Fitting a minibinder to a greasy helix

How does a small protein grip a surface that offers few polar handles? The site on this target, a DUF3592 domain-containing protein from Pseudomonas, is a largely hydrophobic helical stretch with positively charged loops nearby. The binder, 64 residues forming two helices, faces both kinds of chemistry.

Target sequence: MLTLKNLFYVLVFGGVMYVGIQQALEMGDSREWPTTEGVITASHITSSHKTSTEKGWHGNRYQYEVRVQYAYEVDGVSYSGNRLRIRPKNHSSEKNAQRELAEYPLGQRVRVYYNPKEPERSLLKHI

Starting binder sequence: SPDAEDYYKYFYFLQELIKILLKQMIKDLREQVPDPKLVDKISSILIKMYKLFNFIINKYVLDD

In silico complex, binder last:
């Protein structure tokens, strides 16, 4: 007899498979994506913190993410993107996030890797 | 590099999660389905899906 537990496992199994395979295939395909020239239209660092409540230790740890927006053109059609990488990277050091941010000042020309089958899907770095 | 290590940890987690789900689903099949040949057929399909999942992750993400 099918139970709610069995249905849950089937859905999560299928979901994990679908998401994991799609992300892996995009990662593989993106290595061969064509490029076009783009321009940075916005960039900044977003910070967030995690609070540790471990016994005997209290502290805040900040995570820093470089966020970008860029514009590019493929075959005469304009697109915008906001993906620096396939997966967001959180820096543990503001200094390291500032170094990366410095690569993407407003108006900076950048190489945009785009999916030729879906040009609205793009990124600036493979790692 | 630290960036690559964090990225790989996500996909290792997905592989472990799918493995745990597979084991539980096969256990449930054995307990709930009285026909052992049908259990074996379904379990074989699920194991092939698991192997394909790992093959794709290993090939396109973990790079050997």

All structures here are computed, and every effect on binding is a prediction, not a measurement. Each round mutates the best design so far and is compared with it.

Round 1. Binder Tyr10 hydrogen-bonds to target Gln23 and rests on target Arg87, while binder Ile56 touches target Ile21. What follows from mutating tyrosine 10 to glutamate and isoleucine 56 to glutamate?

Prediction: The variant is far inferior by the score, and no reliable complex emerges. Burying a charge against target Ile21 is probably costly, though either mutation could be responsible. Both are dropped.

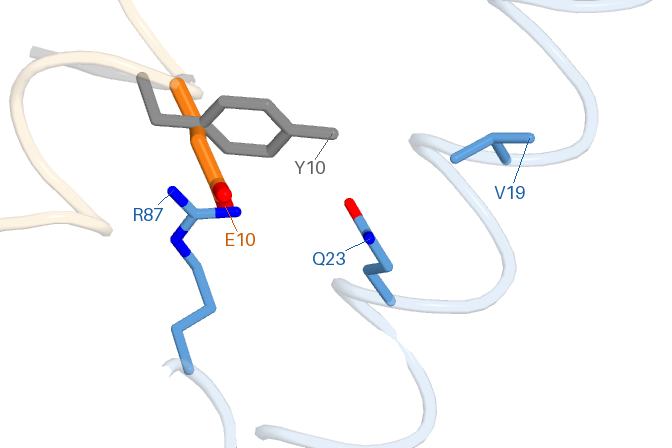
Tyrosine 10 to glutamate, overlaid on the earlier pose near target Gln23 and Arg87, with the old side chain gray, the new orange and target residues blue. Throughout, dashed lines are the polar contacts of just the one model drawn; some don't hold up in repeat predictions, and the text doesn't count them.

Round 2. Binder Leu22 grazes target Phe13, binder Leu46 lies against it, and binder Phe53 covers target Val16, Met17, Gly20 and Ile21. What about leucine 22 to valine, leucine 46 to lysine and phenylalanine 53 to aspartate?

Prediction: The predicted effect is strongly negative, leaving the binder's placement uncertain. Two charges on a nonpolar face would likely lose water without gaining partners. The set is discarded.

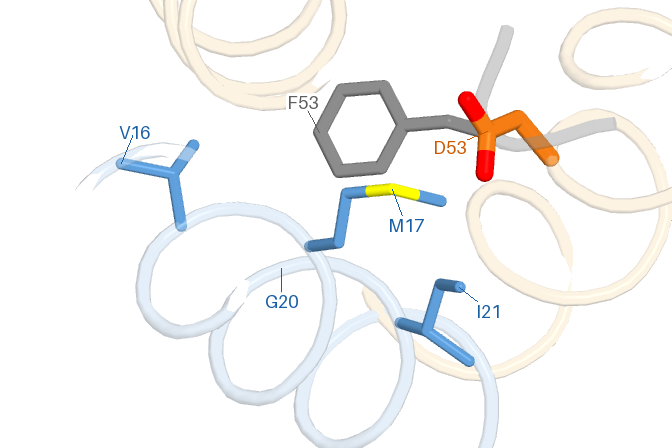
Phenylalanine 53 to aspartate, overlaid on the earlier pose beside target Val16, Met17, Gly20 and Ile21.

Round 3. Binder Ile18 contacts target Phe13, Val16 and Met17. What happens with isoleucine 18 to alanine plus tyrosine 10 to phenylalanine, which removes a hydroxyl beside target Gln23?

Prediction: The score is about level, so the starting design stays. Binder Phe10 only brushes target Val19 and Gln23, and binder Ala18 retains just target Phe13. New contacts from binder Phe11 to target Ala24 and binder Leu22 to target Phe13 may compensate.

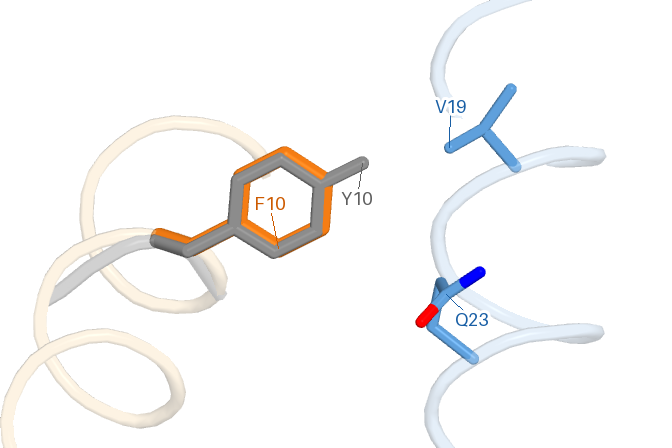
Tyrosine 10 to phenylalanine near target Val19 and Gln23, with the old binder overlaid on the new pose.

Round 4. Binder Tyr7 touches target Met27 and Arg87, binder Tyr10 meets target Gln23 and Arg87, and binder Gln24 rests on target Tyr9. How do tyrosine 7 to histidine, tyrosine 10 to aspartate and glutamine 24 to leucine fare?

Prediction: The variant is predicted to bind worse and is dropped. Binder His7 and Asp10 make no lasting contact, and Leu24 scarcely reaches target Tyr9. The lost packing plausibly explains the decline.

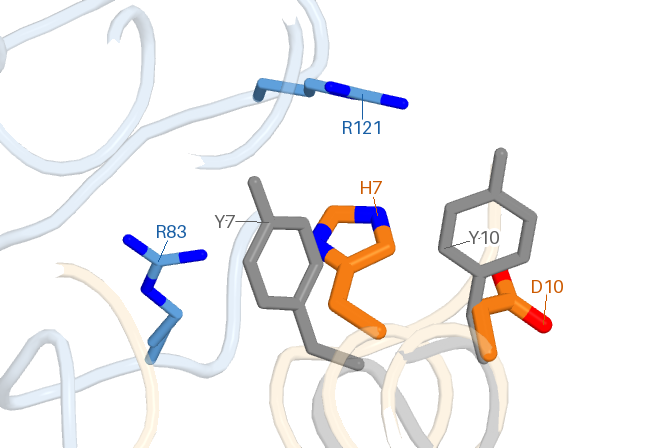
Tyrosine 7 to histidine and tyrosine 10 to aspartate, with target Arg83 and Arg121 and the old binder overlaid on the new pose.

Round 5. Binder Leu14 lightly touches target Val16, Gly20 and Gln23. What does leucine 14 to arginine do?

Prediction: The modelled interaction gets weaker, so leucine stays. The arginine packs against target Val16 and Gly20 and hydrogen-bonds to Gln23, but sits near the positive target Arg87, and binder Tyr10 loses its hold on Gln23. Repulsion and displacement probably outweigh the new bond.

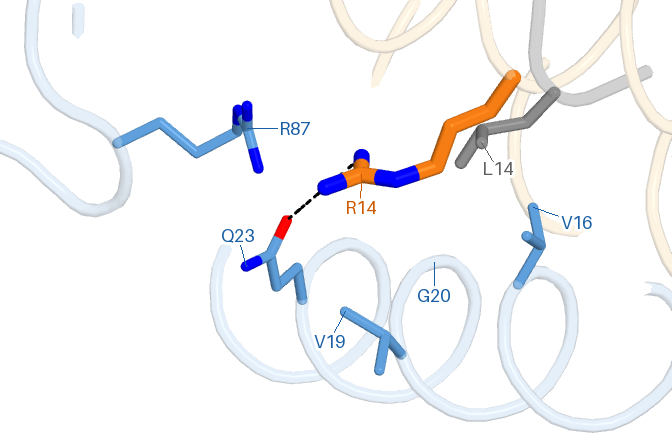
Leucine 14 to arginine among target Val16, Gly20, Gln23 and Arg87.

Round 6. Binder Ile18 sits on target Phe13, Val16 and Met17, and binder Ile56 on target Ile21. What comes of isoleucine 18 to lysine with isoleucine 56 to valine?

Prediction: The pair is predicted to impair binding severely and is rejected, with no dependable bound arrangement. A lysine among nonpolar side chains is the likelier cause.

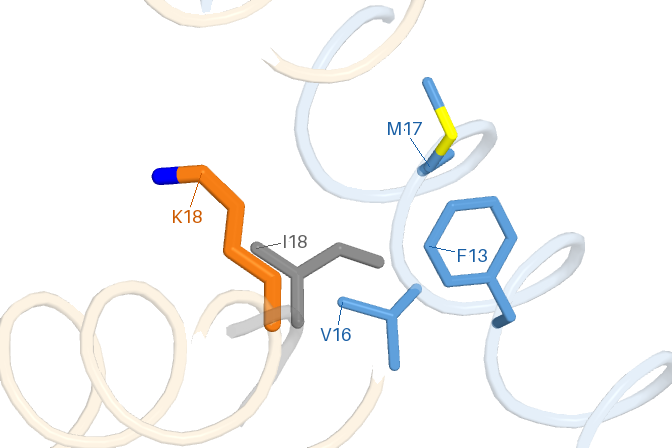
Isoleucine 18 to lysine, overlaid on the earlier pose against target Phe13, Val16 and Met17.

Round 7. Binder Tyr10 meets target Gln23 and Arg87, binder Leu21 touches target Tyr9, Val12 and Phe13, and binder Phe53 covers the patch around target Gly20. What about tyrosine 10 to tryptophan, leucine 21 to tyrosine and phenylalanine 53 to isoleucine?

Prediction: This variant is far inferior by the score, cannot be placed with confidence and is dropped. No charge is added, which suggests that shape matters as well as greasiness.

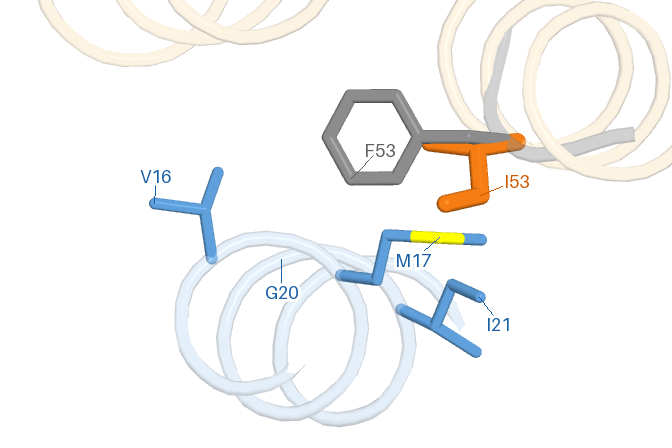
Phenylalanine 53 to isoleucine, overlaid on the earlier pose near target Val16, Met17, Gly20 and Ile21.

Round 8. Binder Leu17 leans on target Val16, and binder Ile56 on target Ile21. How does the design respond to leucine 17 to glutamate and isoleucine 56 to methionine?

Prediction: It is predicted to bind much worse, without a trustworthy complex, and neither mutation is kept. A carboxylate beside valine may be the trouble, although the flexible methionine could contribute.

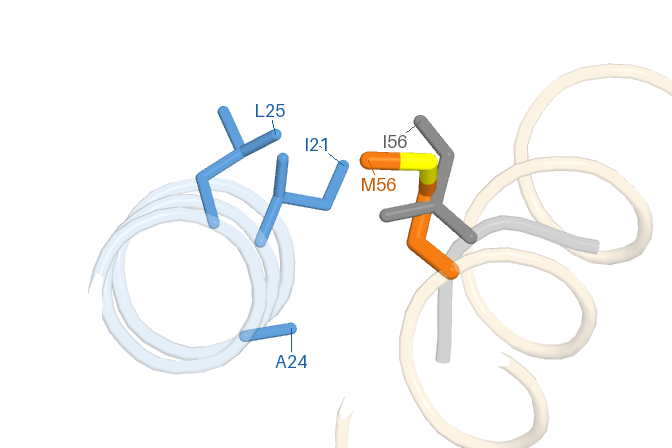
Isoleucine 56 to methionine beside target Ile21, Ala24 and Leu25.

Round 9. What does isoleucine 56 to valine do alone, shortening the side chain that touches target Ile21?

Prediction: Predicted binding is essentially unchanged, and the starting design stays. The valine contacts target Ile21 and Leu25, apparently preserving the nonpolar fit. This points to the lysine as the problem in round 6.

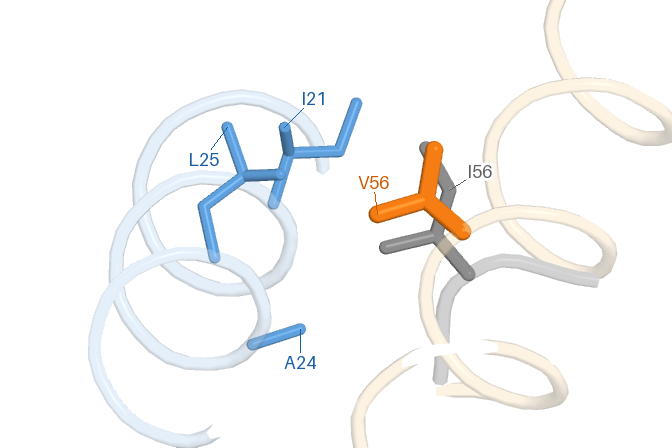
Isoleucine 56 to valine beside target Ile21, Ala24 and Leu25.

Round 10. Binder Gln32 hydrogen-bonds to target Asn6, while binder Ile56 and Ile57 touch target Ile21 and Gly20, respectively. What follows from glutamine 32 to asparagine, isoleucine 56 to tryptophan and isoleucine 57 to phenylalanine?

Prediction: The modelled interaction gets much weaker, with no settled placement, and the set is discarded. Two adjacent large rings may hold the binder off the target helix.

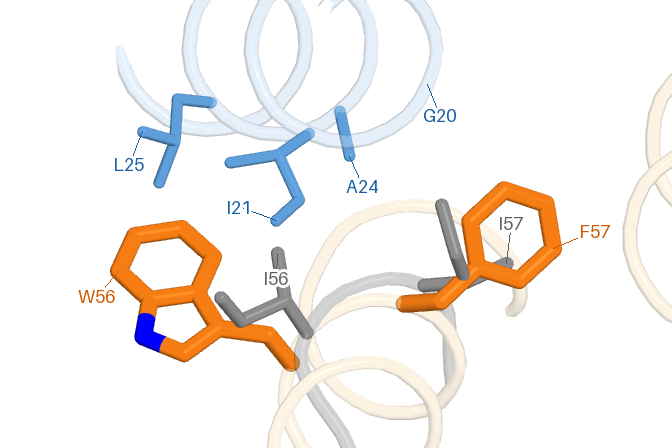
Isoleucine 56 to tryptophan and isoleucine 57 to phenylalanine, overlaid on the earlier pose by target Gly20, Ile21, Ala24 and Leu25.

Round 11. Binder Tyr7 lies against target Met27 and Arg87. What is the effect of tyrosine 7 to asparagine?

Prediction: The mutation is predicted to improve binding and is carried forward. Asparagine keeps the contact with target Met27 and hydrogen-bonds to Arg87, while binder Phe11 gains target Gly20 and Ala24. A compact amide seems to suit the arginine better than a bulky ring.

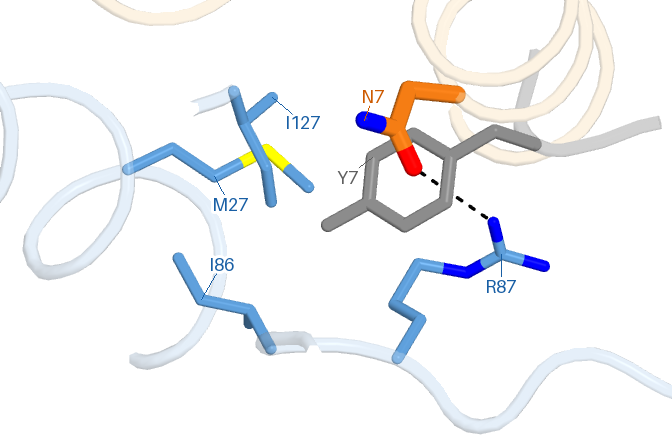
Tyrosine 7 to asparagine near target Met27, Ile86, Arg87 and Ile127.

Round 12. Binder Leu21 now touches target Val12 and Phe13, and binder Asp64, at the chain's end, has no regular partner. What about leucine 21 to alanine and aspartate 64 to glutamine?

Prediction: The variant is superior by the score and becomes the best design so far. Binder Ala21 keeps target Phe13, which binder Leu22 now also presses against. Binder Tyr10 and Phe11 leave target Gln23, and Phe11 gains target Arg87. The smaller side chain may let the helix resettle, but neither mutation is tested alone.

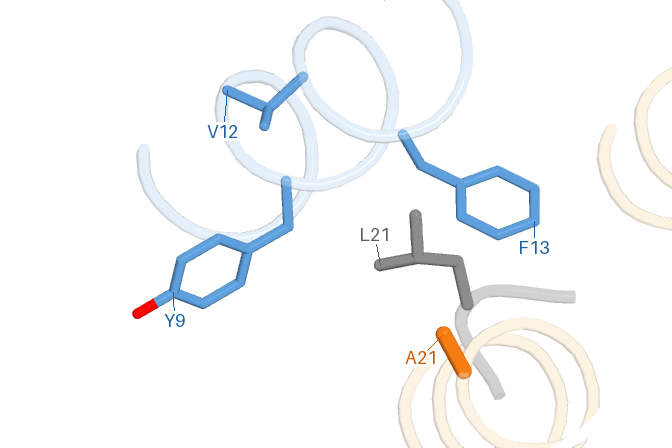
Leucine 21 to alanine beside target Tyr9, Val12 and Phe13.

Round 13. Binder Gln24 and Phe55 make no lasting target contact here, while binder Ile56 touches target Ile21 and Leu25. How do glutamine 24 to leucine, phenylalanine 55 to lysine and isoleucine 56 to valine fare?

Prediction: The predicted effect is positive, and all three are kept. Contacts at these positions are unchanged and do not explain the gain. Elsewhere, binder Asp28 replaces Gln32 in hydrogen-bonding to target Asn6, binder Leu38 reaches target Met1, and binder Gln64 meets target Arg31.

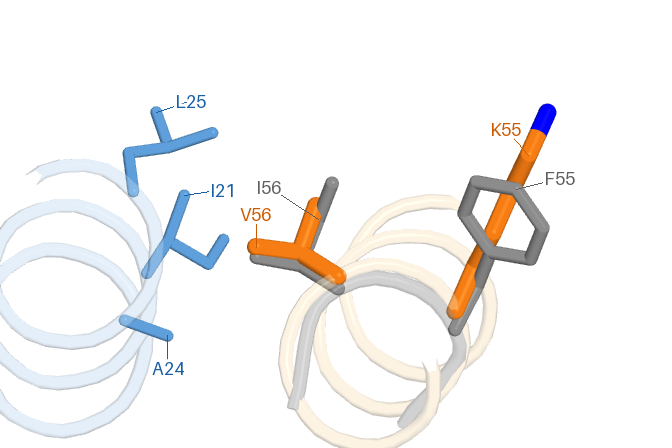
Isoleucine 56 to valine and phenylalanine 55 to lysine, with target Ile21, Ala24 and Leu25.

Round 14. Binder Asn7 touches target Met27 and hydrogen-bonds to Arg87, and binder Leu38 rests on target Met1. What happens with asparagine 7 to tyrosine and leucine 38 to methionine?

Prediction: The variant is predicted to bind far worse and is dropped. The tyrosine touches target Met27, Ile86, Arg87 and Ile127 and bonds to the Ile86 backbone, while the methionine only grazes target Met1. Target Arg87 loses its hydrogen bond to position 7 and its links to binder Asp6 and Phe11, which may matter more than the added packing.

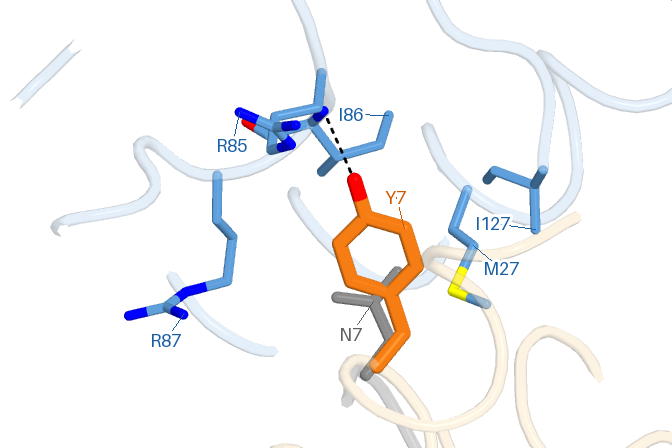
Asparagine 7 to tyrosine among target Met27, Ile86, Arg87 and Ile127.

Round 15. Binder Asn7 hydrogen-bonds to target Arg87, and binder Tyr10 leans on that same residue. What comes of asparagine 7 to aspartate and tyrosine 10 to phenylalanine?

Prediction: The predicted effect is negative, so neither stays. Both retain their packing, and the aspartate forms a salt bridge with target Arg87, but binder Asp6 switches from that arginine to target Lys89. The new bridge may merely displace an existing one.

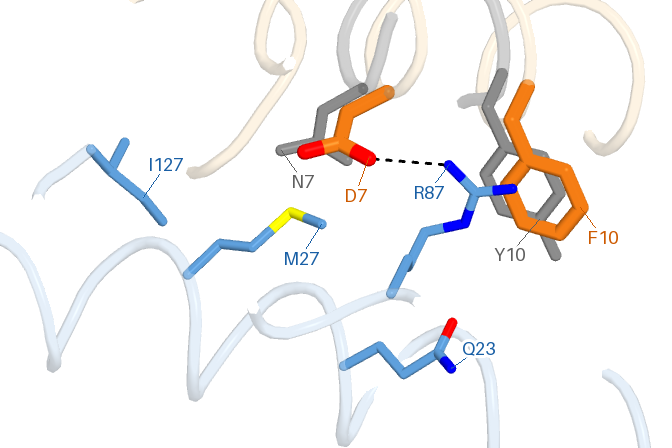
Asparagine 7 to aspartate and tyrosine 10 to phenylalanine near target Gln23, Met27 and Arg87.

Round 16. Binder Tyr10 contacts target Arg87, and binder Leu22 contacts target Phe13. What about tyrosine 10 to lysine with leucine 22 to valine?

Prediction: The pair is far inferior by the score, yields no credible complex and is rejected. Lysine may repel the arginine, and valine may fall short of the phenylalanine.

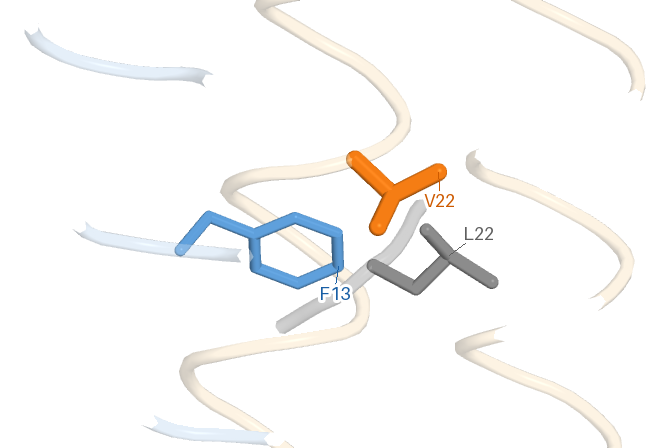
Leucine 22 to valine beside target Phe13.

Round 17. Binder Asp3 forms salt bridges with target Arg85 and Lys89, while binder Gln32 skims target Asn6. What follows from aspartate 3 to glutamate and glutamine 32 to methionine?

Prediction: The modelled interaction gets weaker, and both are dropped. Glutamate bridges only to target Arg85, methionine hardly reaches target Met1 and Asn6, and binder Asp28 and Leu29 lose their hold on Asn6. Losses at either end of the helix could be the cause.

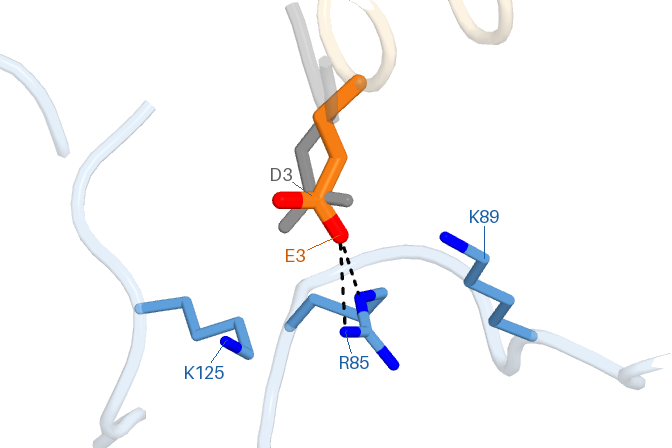
Aspartate 3 to glutamate near target Arg85, Lys89 and Lys125.

Round 18. Binder Tyr10 rests on target Arg87, and binder Met49 on target Gly14, Met17 and Tyr18. How do tyrosine 10 to phenylalanine and methionine 49 to proline fare?

Prediction: The predicted effect is roughly neutral, and neither is adopted. Phenylalanine keeps target Arg87, while proline holds only target Met17. Proline usually strains a helix, and the contacts do not clearly explain this tolerance.

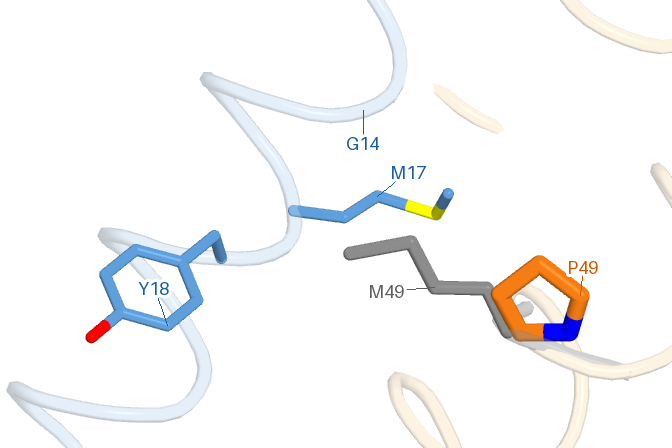
Methionine 49 to proline beside target Gly14, Met17 and Tyr18.

Round 19. Binder Leu38 touches target Met1, binder Leu46 meets target Phe13, and binder Val56 sits on target Ile21 and Leu25. What happens with leucine 38 to alanine, leucine 46 to arginine and valine 56 to tryptophan?

Prediction: The set is predicted to impair binding greatly and is discarded, its bound geometry unresolved. Charge at position 46 and bulk at 56 are plausible causes, echoing rounds 2 and 10.

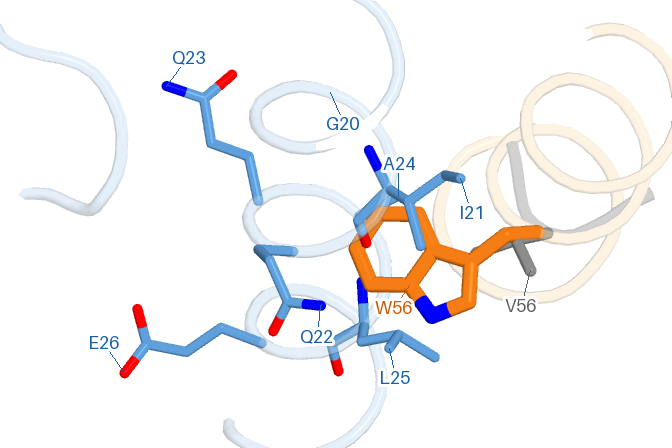
Valine 56 to tryptophan, overlaid on the earlier pose near target Ile21, Ala24 and Leu25.

The best design overall comes from round 13. It is far superior to the start by the score, with a confidently modelled interface. It carries tyrosine 7 to asparagine, leucine 21 to alanine, glutamine 24 to leucine, phenylalanine 55 to lysine, isoleucine 56 to valine and aspartate 64 to glutamine.

Final binder sequence: SPDAEDNYKYFYFLQELIKIALKLMIKDLREQVPDPKLVDKISSILIKMYKLFNKVINKYVLDQ

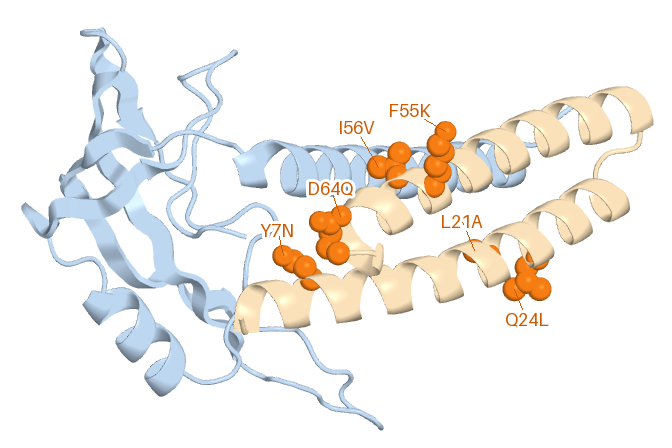
The whole final complex, with the target pale blue, the binder pale orange and side chains that differ from the start as orange spheres.

What does this target want from a binder? Along its helix, the predictions favor a closely fitted nonpolar face. Binder Ile18, Ala21, Leu22, Met25 and Leu46 surround target Phe13, while binder Met49, Leu52, Phe53, Val56 and Tyr60 cover the ridge of target Met17, Ile21 and Leu25. A small side chain suffices at binder position 21, and valine or isoleucine suits 56.

At the positive loop, the predictions favor short polar partners: binder Asp3 for target Arg85 and Lys89, and binder Asp6 and Asn7 for target Arg87, flanked by the rings of binder Tyr10 and Phe11. Asn7 has the clearest support, because its predicted gain appears in isolation.

The predictions disfavor positive charge near target Arg87, charges at binder positions 17, 18, 46, 53 and 56, and tryptophan at 56. Most of these warnings come from combined mutations, so they describe a pattern more firmly than the cost of any single change.